Student: A tryptophan lies on a strand at this site, with other nonpolar side chains, and the site also takes in an acidic helix and loop. The target is a spermine/spermidine acetyltransferase from Erysipelotrichales: MLKYRRIYELDDELYDFHLRQKQYYLLEGTVPTKEYIIEQMDNPEGFDEKDHYIKKIYYNEKMVALIDYQIGYRFSMKHDNSCLWIGLFLVDESWQRKGIGKEIMEFMIDEYKETCSTVQLACIKENLKGLCFWEKLGFKEIDVKRCGNLEVRVLEKGI

The starting design is a 78-residue minibinder: GVDLTGMTLEEALREFRDAARENGGFAYSPYTMAYTALFDIDEILAMIRRLIAETTDPEDIEIYELLLERAERKRKRQ

The two are predicted to dock like this:
């Protein structure tokens, strides 16, 4: 059974979790320093703490995943309280391909289906595993944007 | 990332504004990383405030105000 814990600050467990996600950071082209992770955890511009959730996810007392999401539309800086925006979703490399990502997303959809009408996220163009994962869950591309020198595909699912 | 080498601070922040108009929230982190590597944070804050004062376009002002919020958080961590 997965257990979800909301957090507000970086600790050693979370830092070590980020360091283990080597493929993700290789694709992103970033070194996950503590400073980078702290900045990544900030509330999105124009939103506040009540709209932004960062959760550690545990299986048998081990941290297996991290989800960072907000209620409201972030990518155009416009507010849309019916949109759940996933800013970061990482399943630990050693726990991948065990259905954990699907289980988490099913939980998230069930949790928010009464208050949100869509889930949106951005996936790095070269992240073929991530794109396949999201497509299998019924997400569809709605836009393409640039994040510095990275191209990201903006994906959406109705809920 | 974003390569801002050879730009003045004003040029870098105007390019950031343009990127934010086109790409929304996706522009903020890569540009913030790039310009804080090249310029002093107090100079960045002063320039953003100057740009806000000189700008009449409401959309540009909104973008600069969000840039200011982000830069102020960055300074507090230093």

How do they meet?

Tutor: Nothing here has been assayed; every structure and every effect on binding is a model's prediction. That tryptophan is target W85, and binder F26 rests against it and target F75, A122, K145, C147, V152 and V154. From the binder's fourth helix, R70, R73, K74 and R77 form salt bridges with the acidic patch of target E35, E39, D42 and E45. Each trial mutates the best design so far, the incumbent.

Student: Is binding lower or higher after N23→D with K74→R?

Tutor: Far lower, by prediction. Binder N23 lies against target R146 and hydrogen-bonds to its backbone, while binder K74 pairs with target E35 and E39. The variant cannot be placed reliably. Aspartate lacks asparagine's hydrogen-bond donor, which may matter, but either mutation could be responsible.

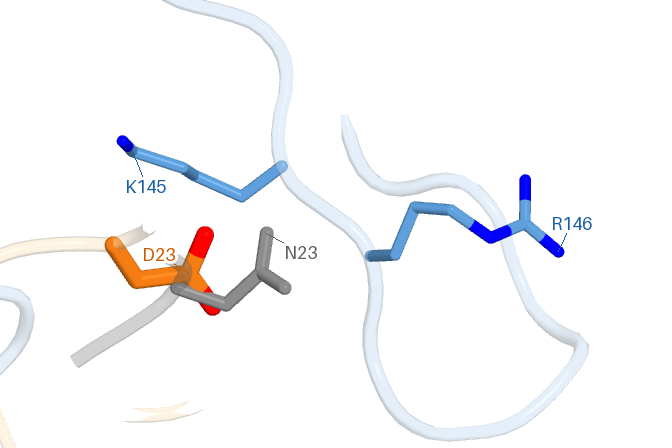
N23→D is overlaid on the earlier pose near target K145 and R146, with the old side chain gray, the new one orange and target residues blue. Only one of the repeated predictions is pictured each time, with dashes for its possible hydrogen bonds; the text follows the consensus of the predictions, so the two can differ.

Student: Would N23→K with F26→Y be worth keeping?

Tutor: No, predicted binding declines steeply. No dependable pose emerges, so the new contacts are unknown. Lysine would put a positive charge beside target R146, and tyrosine would bring a hydroxyl into a largely nonpolar pocket. Both are plausible costs.

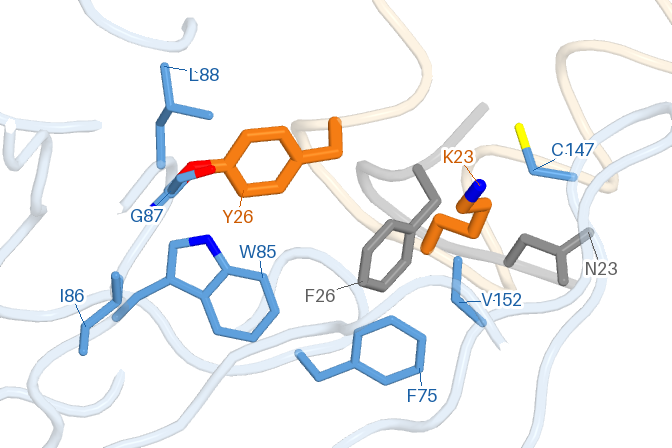
F26→Y and N23→K are shown with target residues including F75, W85, C147 and V152.

Student: Is N23→Y with R73→Q worth synthesizing for tighter binding?

Tutor: No, it is expected to bind far worse. Binder R73 forms a salt bridge with target D42 and a hydrogen bond to the backbone of target N43. Glutamine gives up the charge, and tyrosine is much bulkier than N23, but the variant's placement is too uncertain to show what breaks.

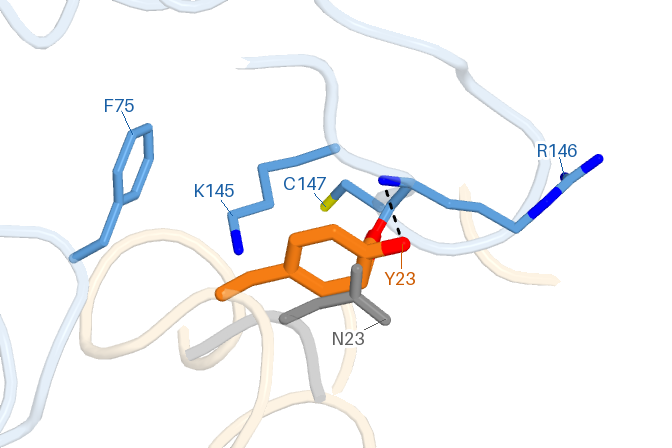
N23→Y is shown with target F75, K145, R146 and C147.

Student: Would G1→L with R77→W make a stronger or weaker candidate?

Tutor: Much weaker, the prediction suggests. Binder G1 only grazes target N149, whereas binder R77 leans on target I38 and pairs with D42. Tryptophan cannot keep that salt bridge, though with paired mutations and no trustworthy pose, the cause stays open.

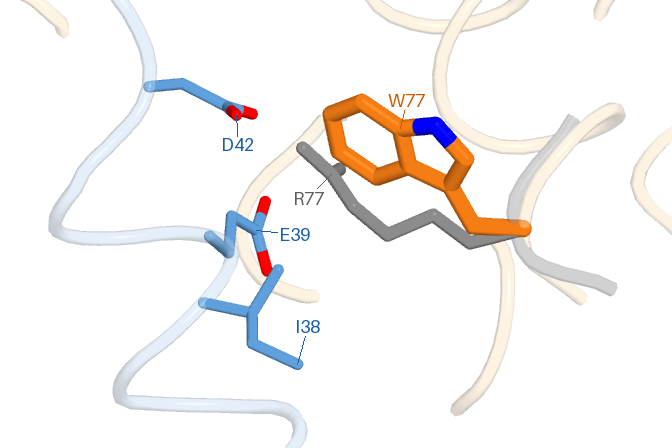
R77→W is overlaid on the earlier pose beside target I38, E39 and D42.

Student: Does binding go down or up after F26→E alone?

Tutor: Down, in the model. The variant has no convincing placement. I infer that a carboxylate suits the pocket around target F75 and W85 poorly, since it offers little nonpolar surface and is costly to remove from water.

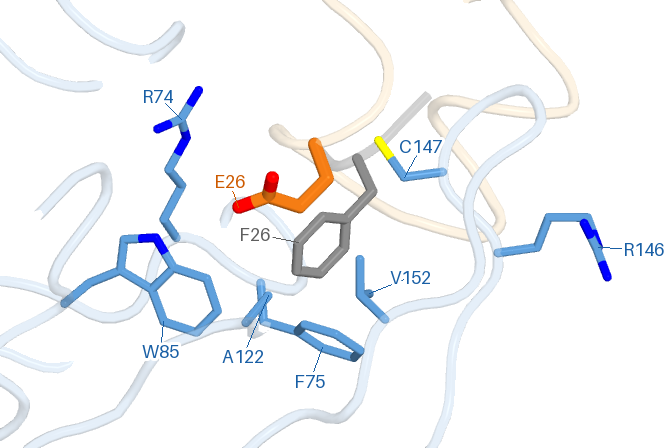
F26→E is shown with target residues including F75, W85, A122 and V152.

Student: If F26→W were adopted, would it be worth keeping?

Tutor: No, predicted binding declines. Tryptophan still meets target F75, W85 and A122 but loses K145, C147, V152 and V154. Elsewhere, binder N23 and P30 lose packing against target R146 and G148, and binder R73 loses its bond to target N43. The larger ring apparently cannot sit as phenylalanine does.

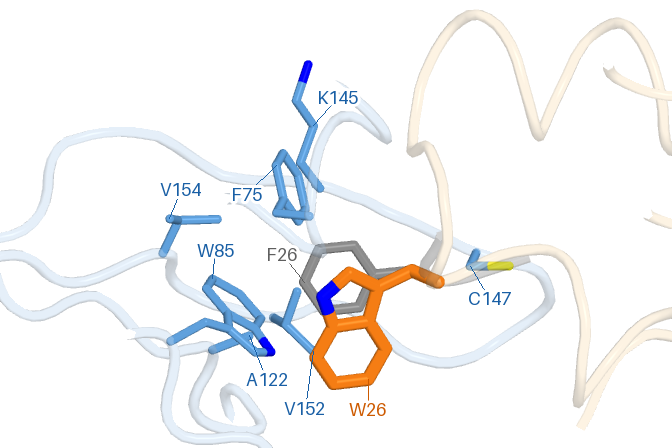
F26→W is shown with target F75, W85, A122, K145, C147, V152 and V154.

Student: Is G24→V together with F26→W worth making?

Tutor: No, it is predicted to bind worse. Binder G24, in a loop, only brushes target F75, and the variant's pose is unreliable. F26→W is already unfavorable alone, and valine does not rescue it.

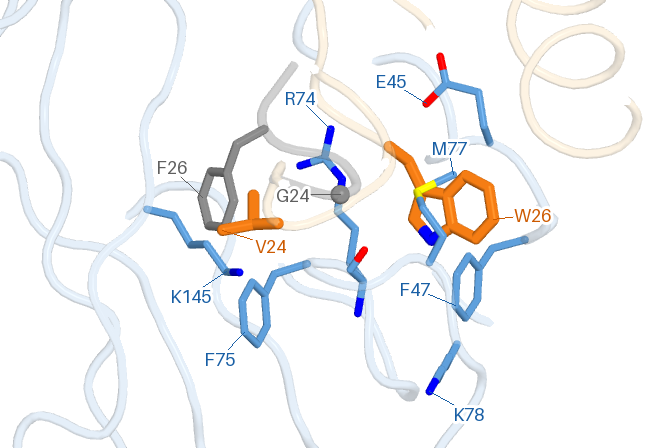
F26→W and G24→V are overlaid on the earlier pose near target residues including E45, F75, M77 and K145.

Student: Would T32→I be a stronger or weaker candidate?

Tutor: Stronger, by prediction, and it becomes the incumbent. Either side chain makes only slight contact with target E39, so the direct contact explains little. However, binder M33 now reaches target E35, and binder R70 gains a hydrogen bond to the backbone of target E39 and a salt bridge with D42. Isoleucine may help the binder's helices settle against the acidic patch.

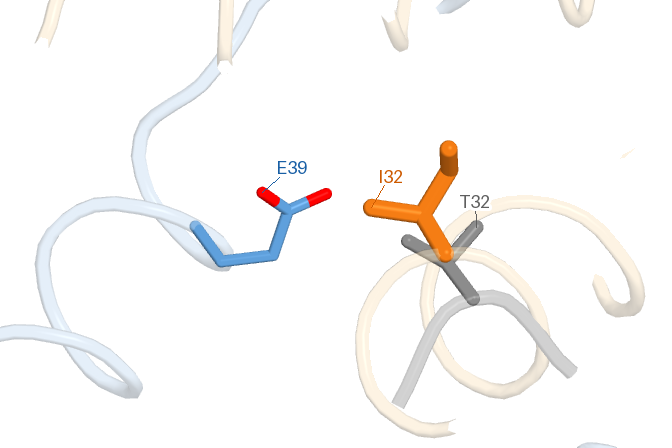
T32→I is shown beside target E39.

Student: Is binding lower or higher once S29→L and E43→D are added?

Tutor: Higher in the model, and both are carried forward. Binder S29, in the second helix, hardly reaches target E39, but leucine nestles against Y36, E39 and Q40. Even polar side chains have carbon stretches that a leucine can cover. Binder K74 also gains packing against target E39, while binder E69 loses a bond to the backbone of target G46 and binder R70 loses its bridge to target D42. Binder position 43 has no lasting contact either way, so leucine is the likelier cause, though it is not tested alone.

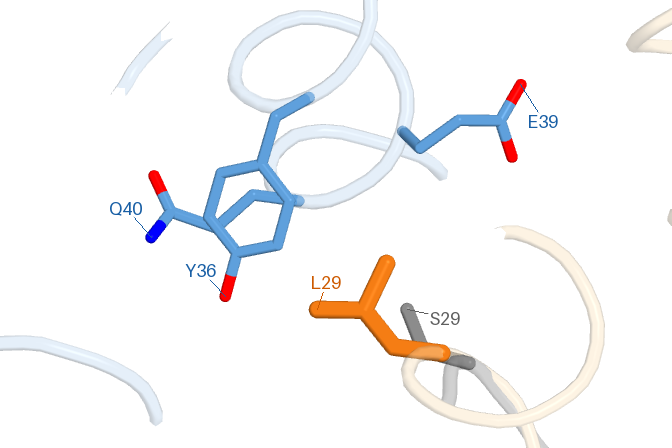
S29→L is shown with target Y36, E39 and Q40.

Student: Would Y28→F with Y64→F be worth keeping?

Tutor: Yes, predicted binding improves, and both join the incumbent. Each removes a hydroxyl. Binder position 28 lies against target E45 and M77 with either ring, and position 64 makes no steady contact. Binder G1 gains a backbone hydrogen bond with target N149, while binder K74 loses its packing against target E39. These contacts do not reveal which mutation helps.

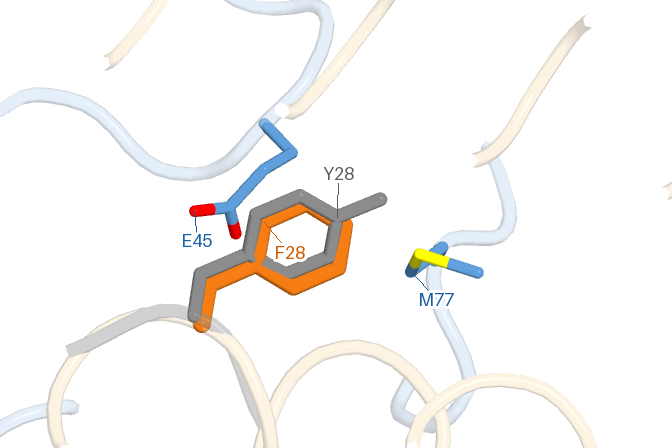
Y28→F is shown with target E45 and M77.

Student: Is I32→V worth synthesizing if I want tighter binding?

Tutor: No, it is expected to bind worse. In this incumbent, binder I32 sits against target E39. Valine does too, although the bond between binder G1 and target N149 disappears. Valine and the original threonine are both smaller than isoleucine, so its extra carbon may fill useful space.

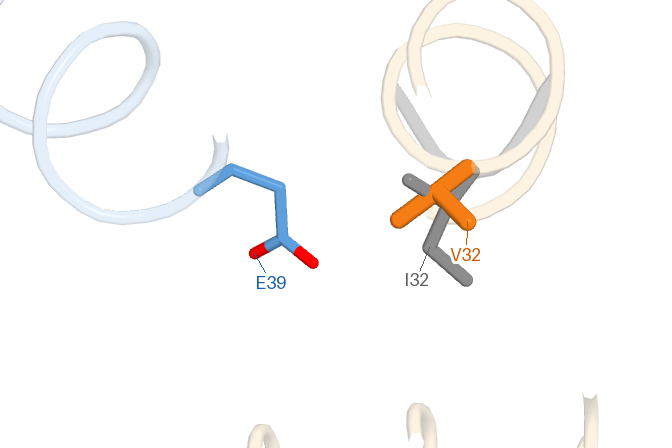
I32→V is shown beside target E39.

Student: Would E22→Y with R70→H be stronger or weaker?

Tutor: Far weaker, as modelled. Binder position 22 keeps its backbone hydrogen bond to target K145. Histidine at binder position 70 hydrogen-bonds to target E39, but arginine's salt bridges with E39 and E45 are gone. Binder G1, I32 and R73 also lose contacts. A shorter, mostly neutral side chain probably serves this acidic patch poorly, though tyrosine may contribute.

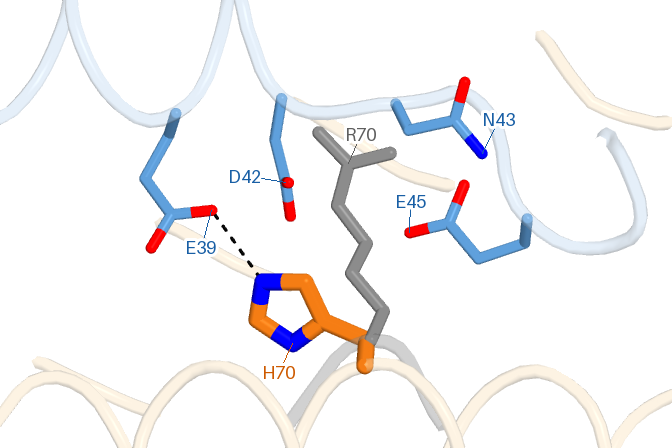
R70→H is shown with target E39, D42, N43 and E45.

Student: Is binding lower or higher after F28→Y with D40→G?

Tutor: Much lower, by prediction. The restored tyrosine keeps target E45 but loses M77. Binder position 40 has no persistent target contact before or after, although glycine could loosen its loop. Tyrosine reaches M77 in an earlier incumbent, so the hydroxyl alone is an incomplete explanation.

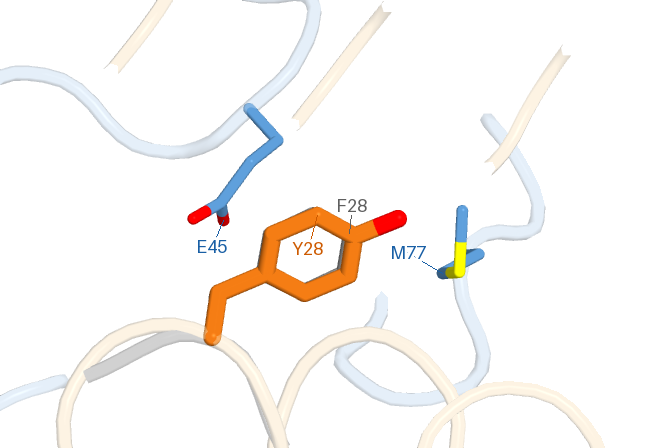
F28→Y is shown with target E45 and M77.

Student: If A71→F were adopted, would it be worth retaining?

Tutor: No, computed binding declines. Neither side chain at this fourth-helix position holds a contact with the target, and binder R70 actually gains packing and a salt bridge with target D42. The contacts do not explain the decline.

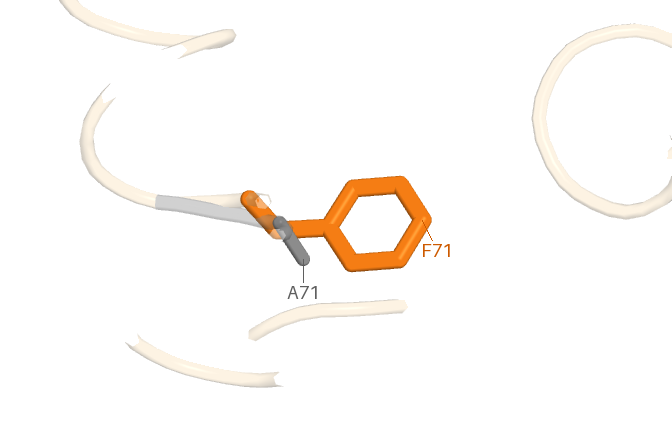
A71→F is shown with no target residue near enough to draw.

Student: Is N23→Q worth making for tighter binding?

Tutor: No, it is predicted to bind worse. Glutamine still lies against target R146, but its hydrogen bond moves from that residue's backbone to the backbone of G148. Binder E22 loses its bond to target K145, binder G1 its bond to N149, and binder P30 its packing against C147. The chemistry is the same, so the added length seems to disturb the alignment along this strand.

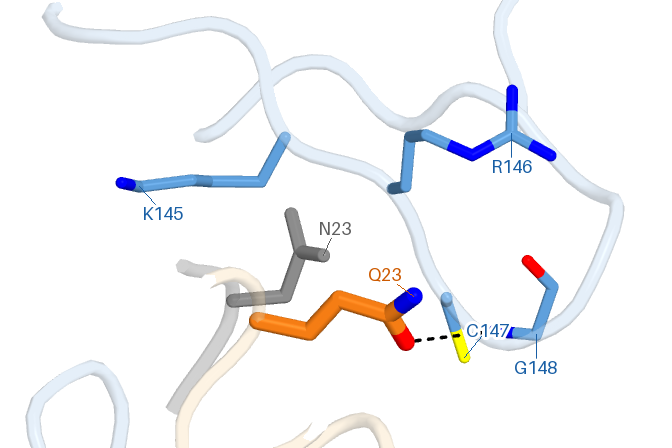
N23→Q is shown with target K145, R146, C147 and G148.

Student: Would G24→V with E69→D be a stronger or weaker candidate?

Tutor: Much weaker, the model suggests. Valine gains packing against target F75 and S76, where glycine only skims M77. Meanwhile binder N23, F28 and P30 lose packing against target R146, M77 and G148, respectively. Binder position 69 has no stable contact in either form. Valine may distort the loop, which would fit its earlier trial, but it never appears alone.

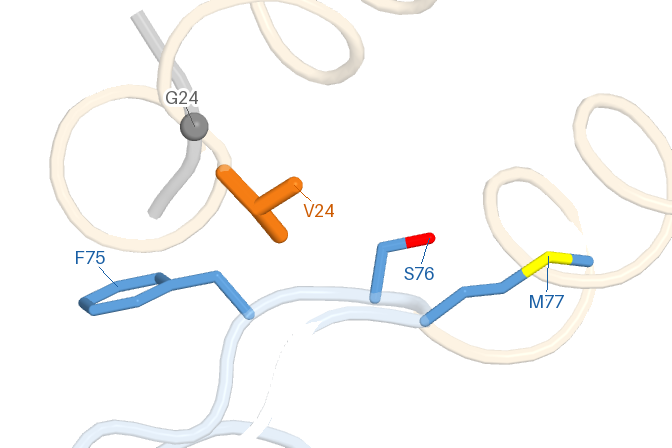
G24→V is shown with target F75, S76 and M77.

Student: Does binding fall or rise after I32→L with K74→G?

Tutor: It falls sharply in the prediction. Both new residues make only glancing contact with target E39, and binder K74's salt bridges with target E35 and E39 vanish. Binder R70 gains packing against target E45 but loses its bridge to E39, and binder G1 and R73 lose contacts too. Lost charge, a helix weakened by glycine and leucine's different shape could all contribute.

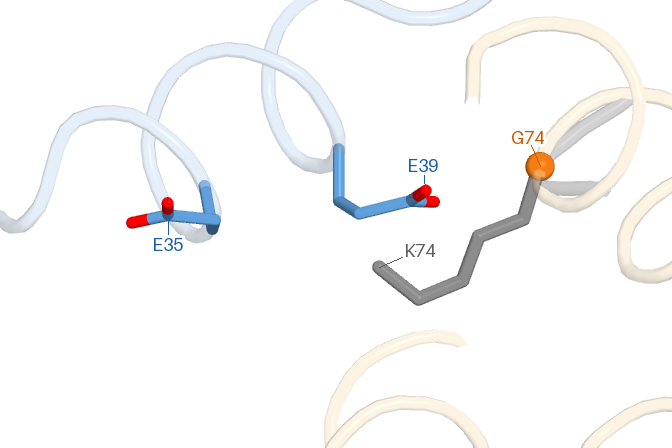
K74→G is shown with target E35 and E39.

Student: Would V2→I be worth keeping?

Tutor: Not especially; predicted binding barely changes, and the incumbent stays. Both side chains rest on target G148. The bond between binder G1 and target N149 is lost here as well, which suggests that it matters little by itself.

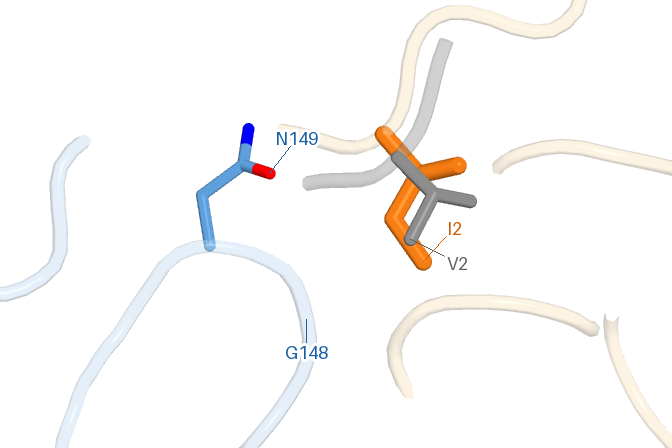
V2→I is shown with target G148 and N149.

Student: Which design comes out best overall?

Tutor: The one carrying Y28→F, S29→L, T32→I, E43→D and Y64→F. It is predicted to bind far better than the start, with a confidently modelled interface: GVDLTGMTLEEALREFRDAARENGGFAFLPYIMAYTALFDIDDILAMIRRLIAETTDPEDIEIFELLLERAERKRKRQ

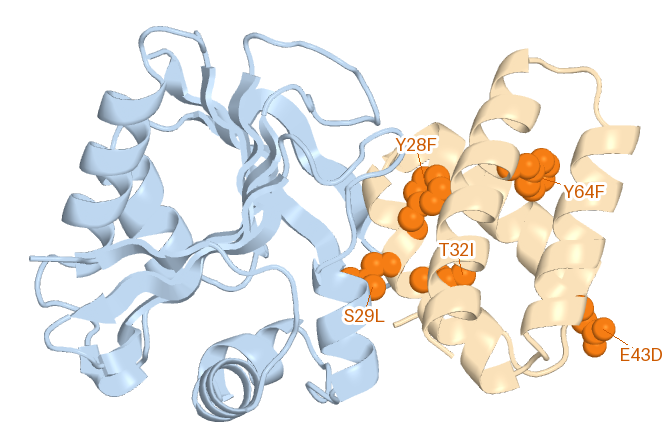
The final complex is shown with the target pale blue, the binder pale orange and side chains that differ from the start as orange spheres.

Student: What does this target want from a binder?

Tutor: The predictions favor phenylalanine at binder position 26, in the pocket around target W85, over tryptophan or glutamate. At position 23 they favor asparagine, whose length suits the backbone of target R146.

Against the target helix bearing Y36 and E39, they favor isoleucine at binder position 32 over threonine or valine. Leucine at 29 on that same surface, and phenylalanine at 28 against target E45 and M77, also look useful, though each arrives with another mutation.

Facing the acidic patch, they favor long, positive side chains at binder R70, R73, K74 and R77. Every variant that replaces one with a neutral residue fares far worse, although always with a second mutation present. The predictions also argue against phenylalanine at binder position 71 and, less certainly, valine in place of the loop glycine at 24, even though those variants gain contacts.